The binder covers a stretch of beta sheet on an LppA family lipoprotein from Oerskovia jenensis, where exposed leucine and valine side chains lie among polar residues and bordering loops. The binder is a nanobody, numbered sequentially rather than by an antibody scheme. All structures and binding effects here are computed, not measured.

Target sequence: MNTVFRRSVALVTGLLVAGLATGCATERSVDSMQDVKVVAEQGEELLAEVRTAIDQAVGPVTWDEMDASHFTETGEKVDGFRLARYTSANWVVQEPLIADPDRWTAALQATEATLQDHGYSTDTQILGTDKHAVVVWHDDTGRSIELGSSKATVLYFESGPQLGDPVDQ

Starting nanobody: QVQLVESGGGLVQAGGSLRLSCAASGSTFSTYAIGWYRQAPGKQRDFLAVISDDGDTNYADSVKGRFTISRDNAKNTAYLQMNSLKVEDTAVYYCAAIEMDYRILYYWGQGTQVTVSS

This is the structural model for those sequences.
Amino acid sequence: MNTVFRRSVALVTGLLVAGLATGCATERSVDSMQDVKVVAEQGEELLAEVRTAIDQAVGPVTWDEMDASHFTETGEKVDGFRLARYTSANWVVQEPLIADPDRWTAALQATEATLQDHGYSTDTQILGTDKHAVVVWHDDTGRSIELGSSKATVLYFESGPQLGDPVDQ
Amino acid sequence: QVQLVESGGGLVQAGGSLRLSCAASGSTFSTYAIGWYRQAPGKQRDFLAVISDDGDTNYADSVKGRFTISRDNAKNTAYLQMNSLKVEDTAVYYCAAIEMDYRILYYWGQGTQVTVSS
Repeated sequence: MNTVFRRSVALVTGLLVAGLATGCATERSVDSMQDVKVVAEQGEELLAEVRTAIDQAVGPVTWDEMDASHFTETGEKVDGFRLARYTSANWVVQEPLIADPDRWTAALQATEATLQDHGYSTDTQILGTDKHAVVVWHDDTGRSIELGSSKATVLYFESGPQLGDPVDQ
Repeated sequence: QVQLVESGGGLVQAGGSLRLSCAASGSTFSTYAIGWYRQAPGKQRDFLAVISDDGDTNYADSVKGRFTISRDNAKNTAYLQMNSLKVEDTAVYYCAAIEMDYRILYYWGQGTQVTVSS
């Protein structure tokens, strides 16, 4: 499996965990995992909401769906289930929103506002220059949304490890 | 398609240092951003540091000031210098090559274990 894997981000477990997304390891728990197919559907709905919010914030843009979505088995097994992850297509605007700082800031703010309503925590800026940025939001179950801009602008969803098929199948 | 191999992990006492290497093959290294991540048992994978193709860097707050990412494009290798190590830094460390011009794609290495003993 030499295909692209998405960076997984955090699940918060345990009472009183003060670990926020930045630099804190989040505990994985089977209690927070769901059927990966359900998570994939939720992720696609969230991506559509984010695209709509960005369109409203920066003016109409055209989103192309690229790099087909897929499921990947992680090789792990938990509680009689194989673990799997879902990676959405890349949703691509063929213009670098980052080249217009006001539009880029508006896109980031619209994305963050939408994601906070869905329980995603503070962004983690993985790469931030005036010509390249990737910003990641994650929830406490390991799901993430990434928004990046350089020569194009790209949005996608990654589920982290979730429940796949039962082991006896 | 880029392939990555991490090395330099091992056992170190708290307060000590390690340097991790991420050697790339199979594709043009200089066009990728390179990131370092870690995953402790039972935890999600955490972002640590990234270096762009142009050499710009960013760090997670938890490691800022202790860890330094660098790259040597002539050797197709990125490095993570880890100083002032703590027991909490115990994890499997992964590097990733990140394609980001027209799409976002990550290519992961297999990981190297770092264990910090008190």

At the start, the binder's CDR3 lays Met100 against target Leu127, His132 and Val134, and Ile104 against target Val134, Glu146, Val154 and Tyr156. Binder Asp101 and Arg103 form salt bridges with target Lys151 and Asp67, respectively. Each candidate is built on the incumbent, the best design so far.

The first candidate, A33L+L105D+Y106W, is predicted to boost binding and becomes the incumbent. Binder Trp106 keeps the tyrosine's hydrogen bond to target Glu146 and adds packing on Leu127 and Val134, plausibly because its larger ring covers more nonpolar surface. In CDR1, Leu33 reaches target His132, while binder Asp105 has no lasting partner. The pose shifts, and no single substitution can take the credit.

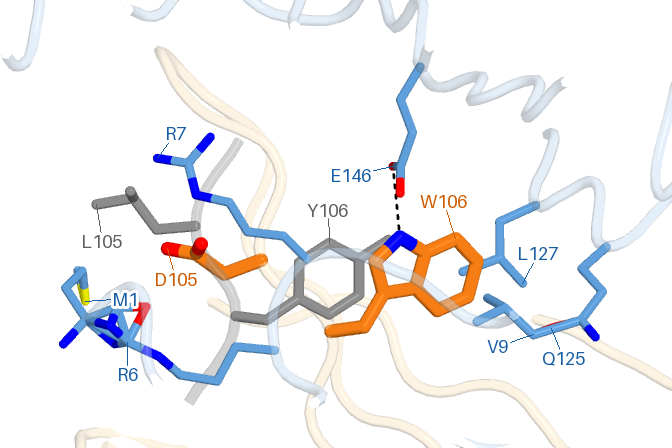
Y106W and L105D with target Gln125, Leu127 and Glu146; old side chains are gray, new ones orange and target residues blue. Dashes in these pictures mark polar contacts in a single prediction; the description keeps to bonds found in a majority of the models.

With M100L+Y102G+R103K+D105Y, predicted binding is reduced. Binder Leu100 packs much as methionine does, but Gly102 gives up the ring that rests on target Lys151 and Ala152, and binder Asp101 loses its bonds to both. Glycine may also loosen the loop.

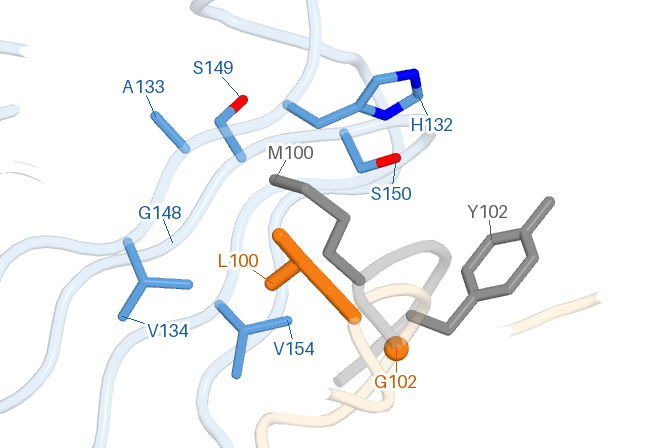
M100L and Y102G with target His132, Val134, Ser150 and Val154.

N58E+R103H+D105N+Y107N is predicted to diminish binding. In CDR2, Glu58 lies against target Gly128 and Thr129 but lacks the asparagine's hydrogen bond to the Gly128 backbone. That loss may matter, since the three CDR3 positions make little or no contact before or after.

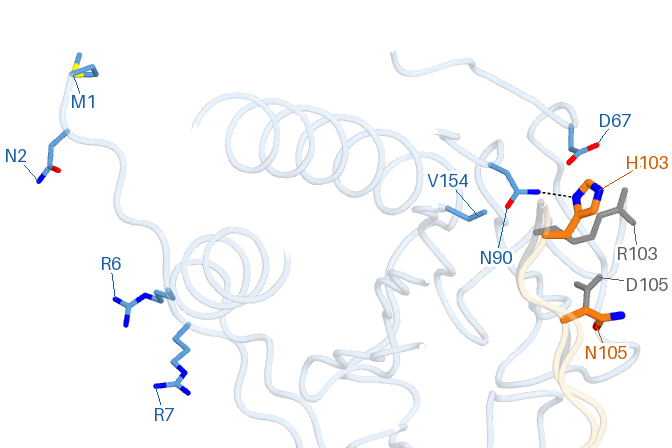
R103H and D105N with target Asp67, Asn90 and Val154.

For S52G+D101F+I104V+D105E, predicted binding is greatly reduced. Binder Phe101 still touches target Lys151 but loses the salt bridge and the backbone hydrogen bond to Ala152. The shorter Val104 no longer packs against target Glu146 or Tyr156, though its backbone bonds to the latter. New salt bridges from CDR2 apparently fail to compensate.

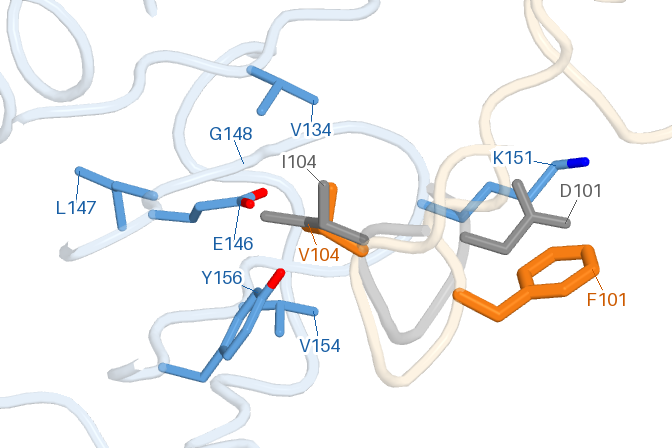
I104V and D101F with target Val134, Glu146, Lys151 and Tyr156.

D53Y+Y102F leaves predicted binding essentially unchanged, so the incumbent stays. In CDR2, Tyr53 gains packing on target His132 and a hydrogen bond to Ser150, while binder Met100 loses its own bond to that serine. Binder Phe102 still rests on target Ala152, suggesting that the ring matters more than the hydroxyl.

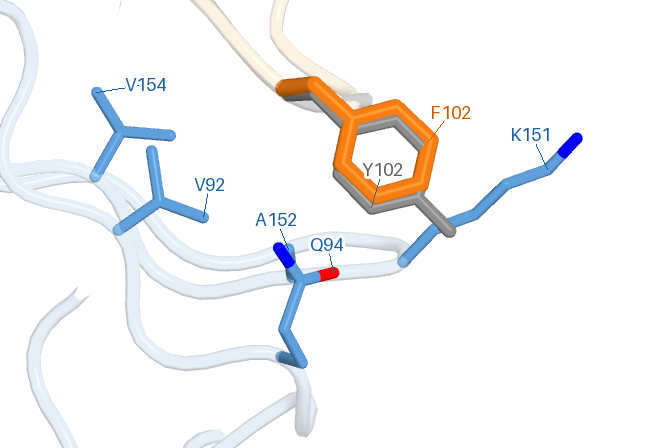
Y102F with target Val92, Lys151 and Ala152.

Under L33Y+D56Y+D101E+Y107L, predicted binding is sharply reduced. In the incumbent, Leu33, Asp56 and Asp101 touch target His132, Thr129 and Lys151, respectively. The candidate cannot be placed reliably on the target, so contacts cannot identify the cause.

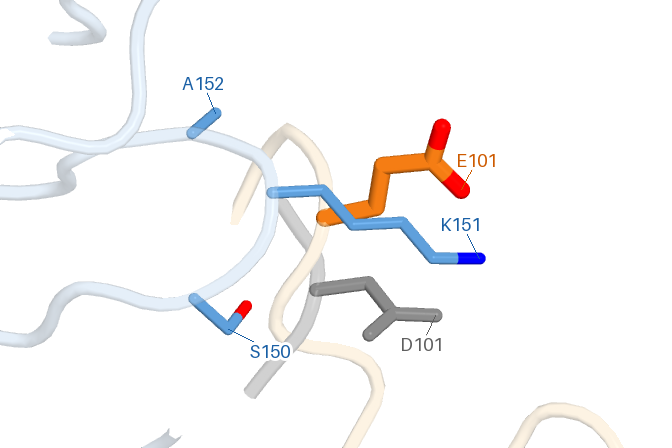
D101E with target Ser150, Lys151 and Ala152.

V50L+M100T+R103H+I104M is predicted to diminish binding substantially. Binder Thr100 hydrogen-bonds to target Ser150 but gives up methionine's broad packing, and Met104 covers target Gly148 and Val154 while leaving Val134, Glu146 and Tyr156. Binder Leu50 keeps the valine's contacts. The lost CDR3 packing probably outweighs a new hydrogen bond from His103 to target Asp67.

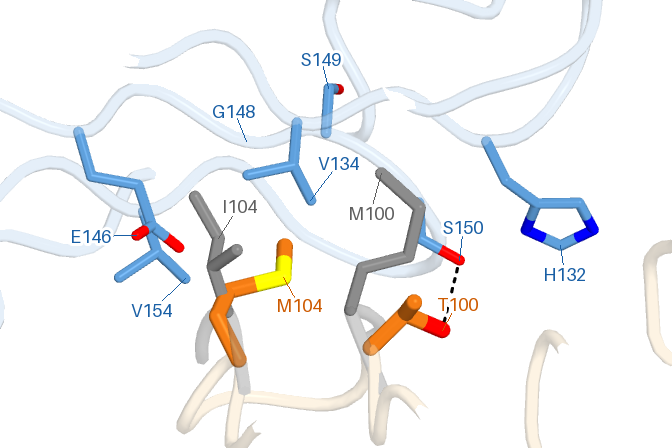
I104M and M100T with target Val134, Glu146, Ser150 and Val154.

With D53S+I98V+M100L+R103K, predicted binding is improved, and all four substitutions carry forward. Binder Val98 adds target Val134 to its Leu127 contact, and Leu100 settles along target Ala133 and Gly148 to Ser150. Binder Ser53 and Lys103 remain peripheral. In the shifted pose, binder Asp54 bonds to target His132, Ile104 reaches target Leu147 and Trp106 reaches target Val136. This wider fit seems to outweigh the loss of Asp101's bonds to target Lys151 and Ala152. M100L and R103K also appear in the rejected second candidate, so the accompanying substitutions matter.

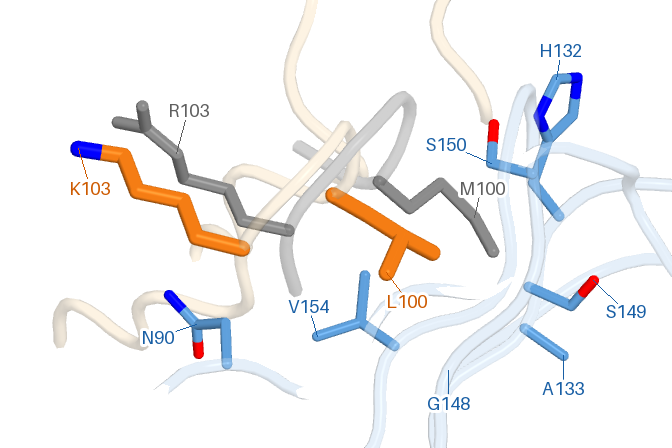
M100L and R103K with target Asn90, Ala133, Gly148 and Ser150.

N58V+W106N leaves predicted binding greatly reduced. Binder Asn106 keeps a hydrogen bond to target Glu146 but loses the tryptophan's coverage of Gln125, Leu127, Val134 and Val136. Although binder Val58 gains packing on target Val9 and Thr129, the result suggests that a hydrogen bond cannot stand in for the large ring.

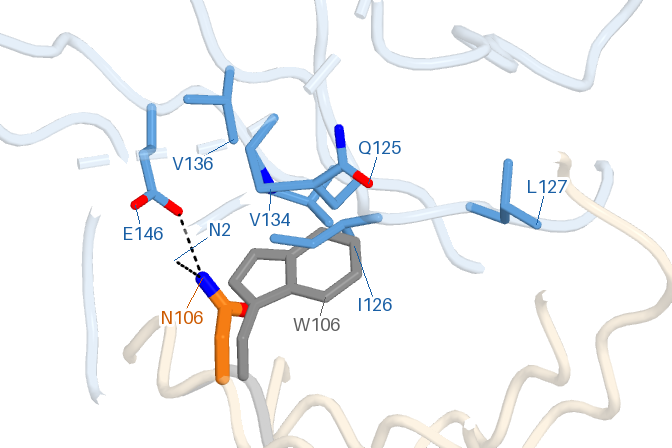
W106N with target Leu127, Val134, Val136 and Glu146.

V50I+D54L+I104L is predicted to diminish binding sharply. Binder Ile50 loses target Gly128, Leu54 trades a hydrogen bond to target His132 for packing, and Leu104 loses target Leu147. Binder Leu33, Val98 and Trp106 also shed contacts as the pose moves. Binder Asp101 regains its bonds to no avail, which suggests that side-chain shape counts heavily on this sheet.

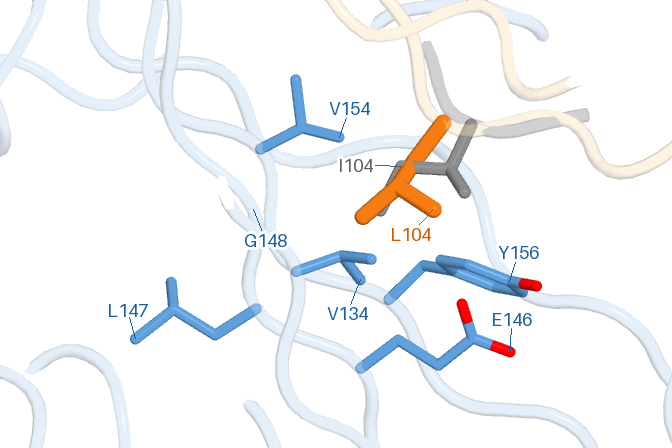
I104L with target Val134, Leu147, Val154 and Tyr156.

For L100H+D101R, predicted binding is reduced. Binder His100 touches target His132 and hydrogen-bonds to Ser150, but loses leucine's packing along the neighboring strands. Binder Arg101 gains a backbone bond to target Ala152 while bringing a positive charge beside Lys151. Binder Trp106 also slips off target Val134 and Val136, a possible further cost.

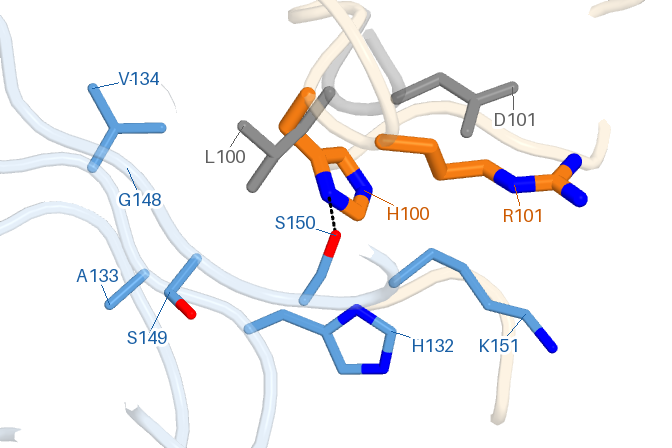
L100H and D101R with target His132, Ser150 and Lys151.

With V50Y+S52L+D101N+Y102E, predicted binding is steeply reduced. Binder Glu102 leaves target Ala152 for Met66, Val92 and Gln94, and Tyr50 adds a hydrogen bond to target Thr129. Contacts at binder positions 52 and 101 change little. The new interactions may come at the expense of the existing fit, since binder Asp54, Asp56 and Leu100 each lose a partner.

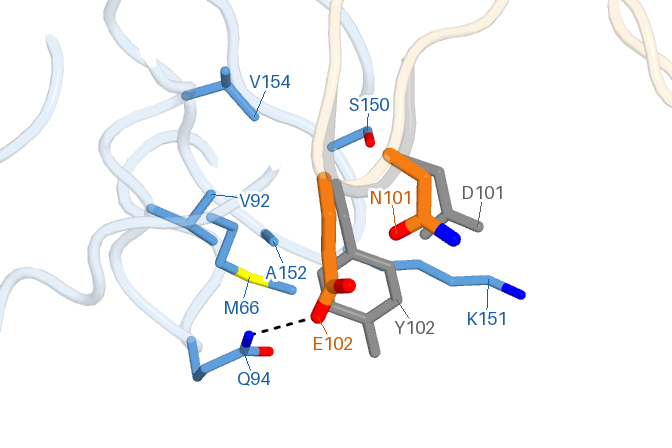
Y102E and D101N with target Met66, Val92, Gln94 and Ala152.

L33E+G35N+Y102S is predicted to diminish binding greatly. Binder Glu33 loses leucine's packing on target Leu127 and His132, Ser102 loses target Ala152, and Asn35 finds no steady partner. Several CDR2 contacts disappear too. Polar side chains seem poor replacements for the leucine and the aromatic ring.

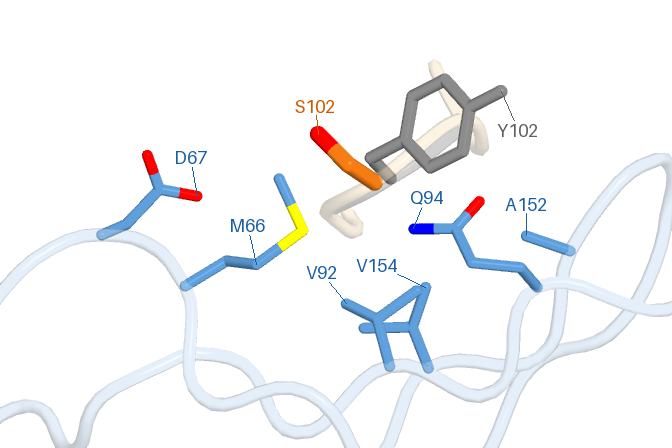
Y102S with target Val92, Ala152 and Val154.

Under I34V+E99D, predicted binding is improved, giving a new incumbent. Neither binder position, in CDR1 and CDR3 respectively, holds a steady target contact before or after. Elsewhere, binder Leu33 gains target Gly128 and Ile104 gains target Gly148, while binder Val98 and Leu100 lose some packing. An indirect effect on loop shape is possible, but the contacts do not explain the gain.

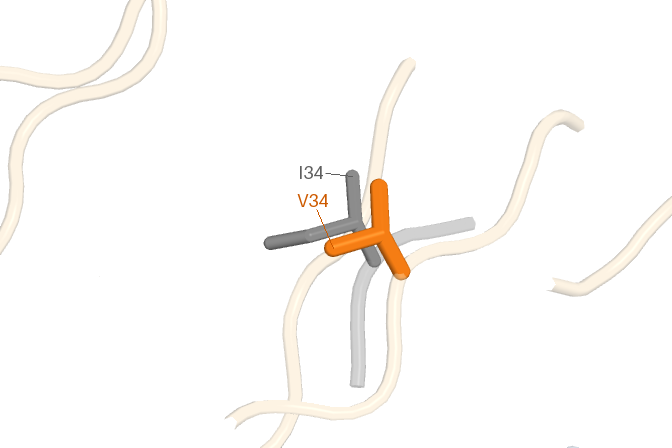
I34V, with no target residue near enough to be drawn.

L100D+Y102K+W106F leaves predicted binding severely reduced, and no dependable pose emerges. In the incumbent, Leu100 lies on target His132, Ala133 and Ser150, Tyr102 on target Lys151 and Ala152, and Trp106 on the patch around target Leu127. Charging two packing positions could be costly, and phenylalanine cannot hydrogen-bond to target Glu146, but these effects cannot be separated.

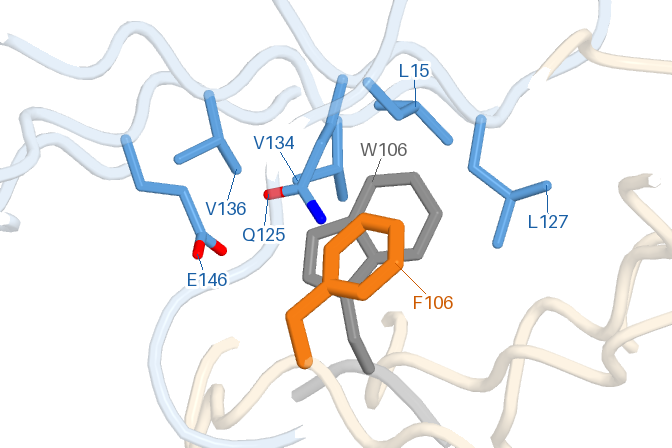
W106F with target Leu127, Val134, Val136 and Glu146.

L100F+Y102R is predicted to diminish binding by a wide margin. Binder Phe100 leaves target His132 while adding Val134 and Ser149. Binder Arg102 abandons target Lys151 and Ala152 for a salt bridge to Asp67 and a backbone hydrogen bond to Asn90. The missing tyrosine ring, the extra bulk at position 100, or both may be responsible.

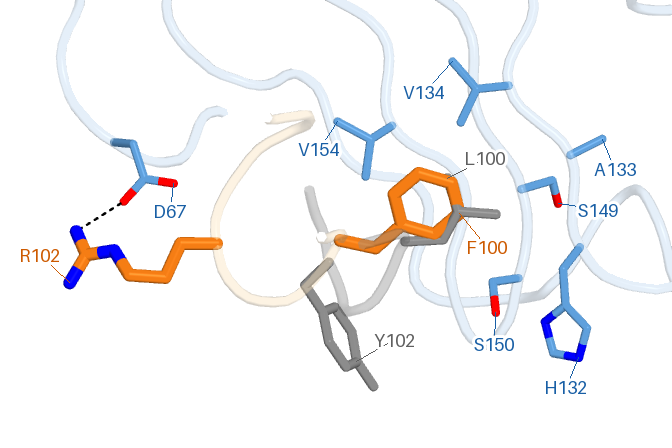
L100F and Y102R with target Asp67, Ala133, Val134 and Ser150.

The best design overall is A33L+I34V+D53S+I98V+E99D+M100L+R103K+L105D+Y106W. Its predicted binding is greatly improved over the start, and its interface is modelled with confidence.

Final nanobody: QVQLVESGGGLVQAGGSLRLSCAASGSTFSTYLVGWYRQAPGKQRDFLAVISSDGDTNYADSVKGRFTISRDNAKNTAYLQMNSLKVEDTAVYYCAAVDLDYKIDWYWGQGTQVTVSS

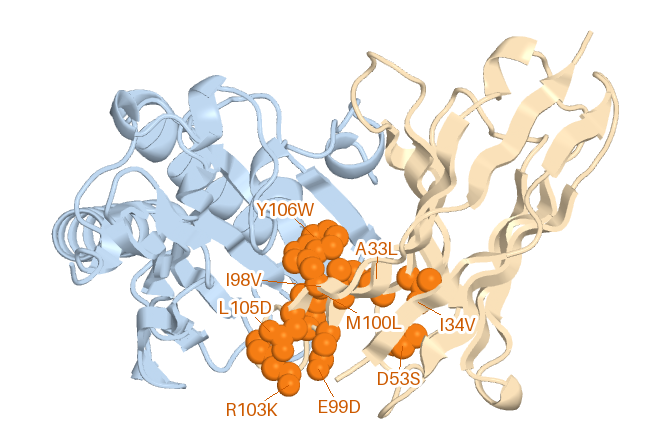
The final complex, with the target pale blue, the binder pale orange and side chains that differ from the start as orange spheres.

The predictions favor closely fitted nonpolar packing across the sheet, led by CDR3. Binder position 106 suits tryptophan, which covers target Leu127, Val134 and Val136 while bonding to Glu146. Position 104 suits isoleucine, which spans target Val134, Glu146 to Gly148, Val154 and Tyr156. Position 100 suits leucine or methionine beside target Ala133 and Ser150, and position 102 an aromatic ring against target Ala152. Binder Leu33, Tyr37, Phe47 and Val50 surround target Leu127, Val98 adds cover on target Val134, and Tyr37 and Asn58 hydrogen-bond to the target backbone.

The predictions disfavor candidates with polar or charged side chains at binder positions 33 and 100, a nonaromatic residue at 102, larger residues at 50, or even conservative replacements for Ile104 and Trp106. Every candidate replacing binder Asp101 also falls behind, although its salt bridge appears dispensable. Because the substitutions come in groups, these preferences remain inferences, but they argue against giving up fitted packing for an extra salt bridge or hydrogen bond.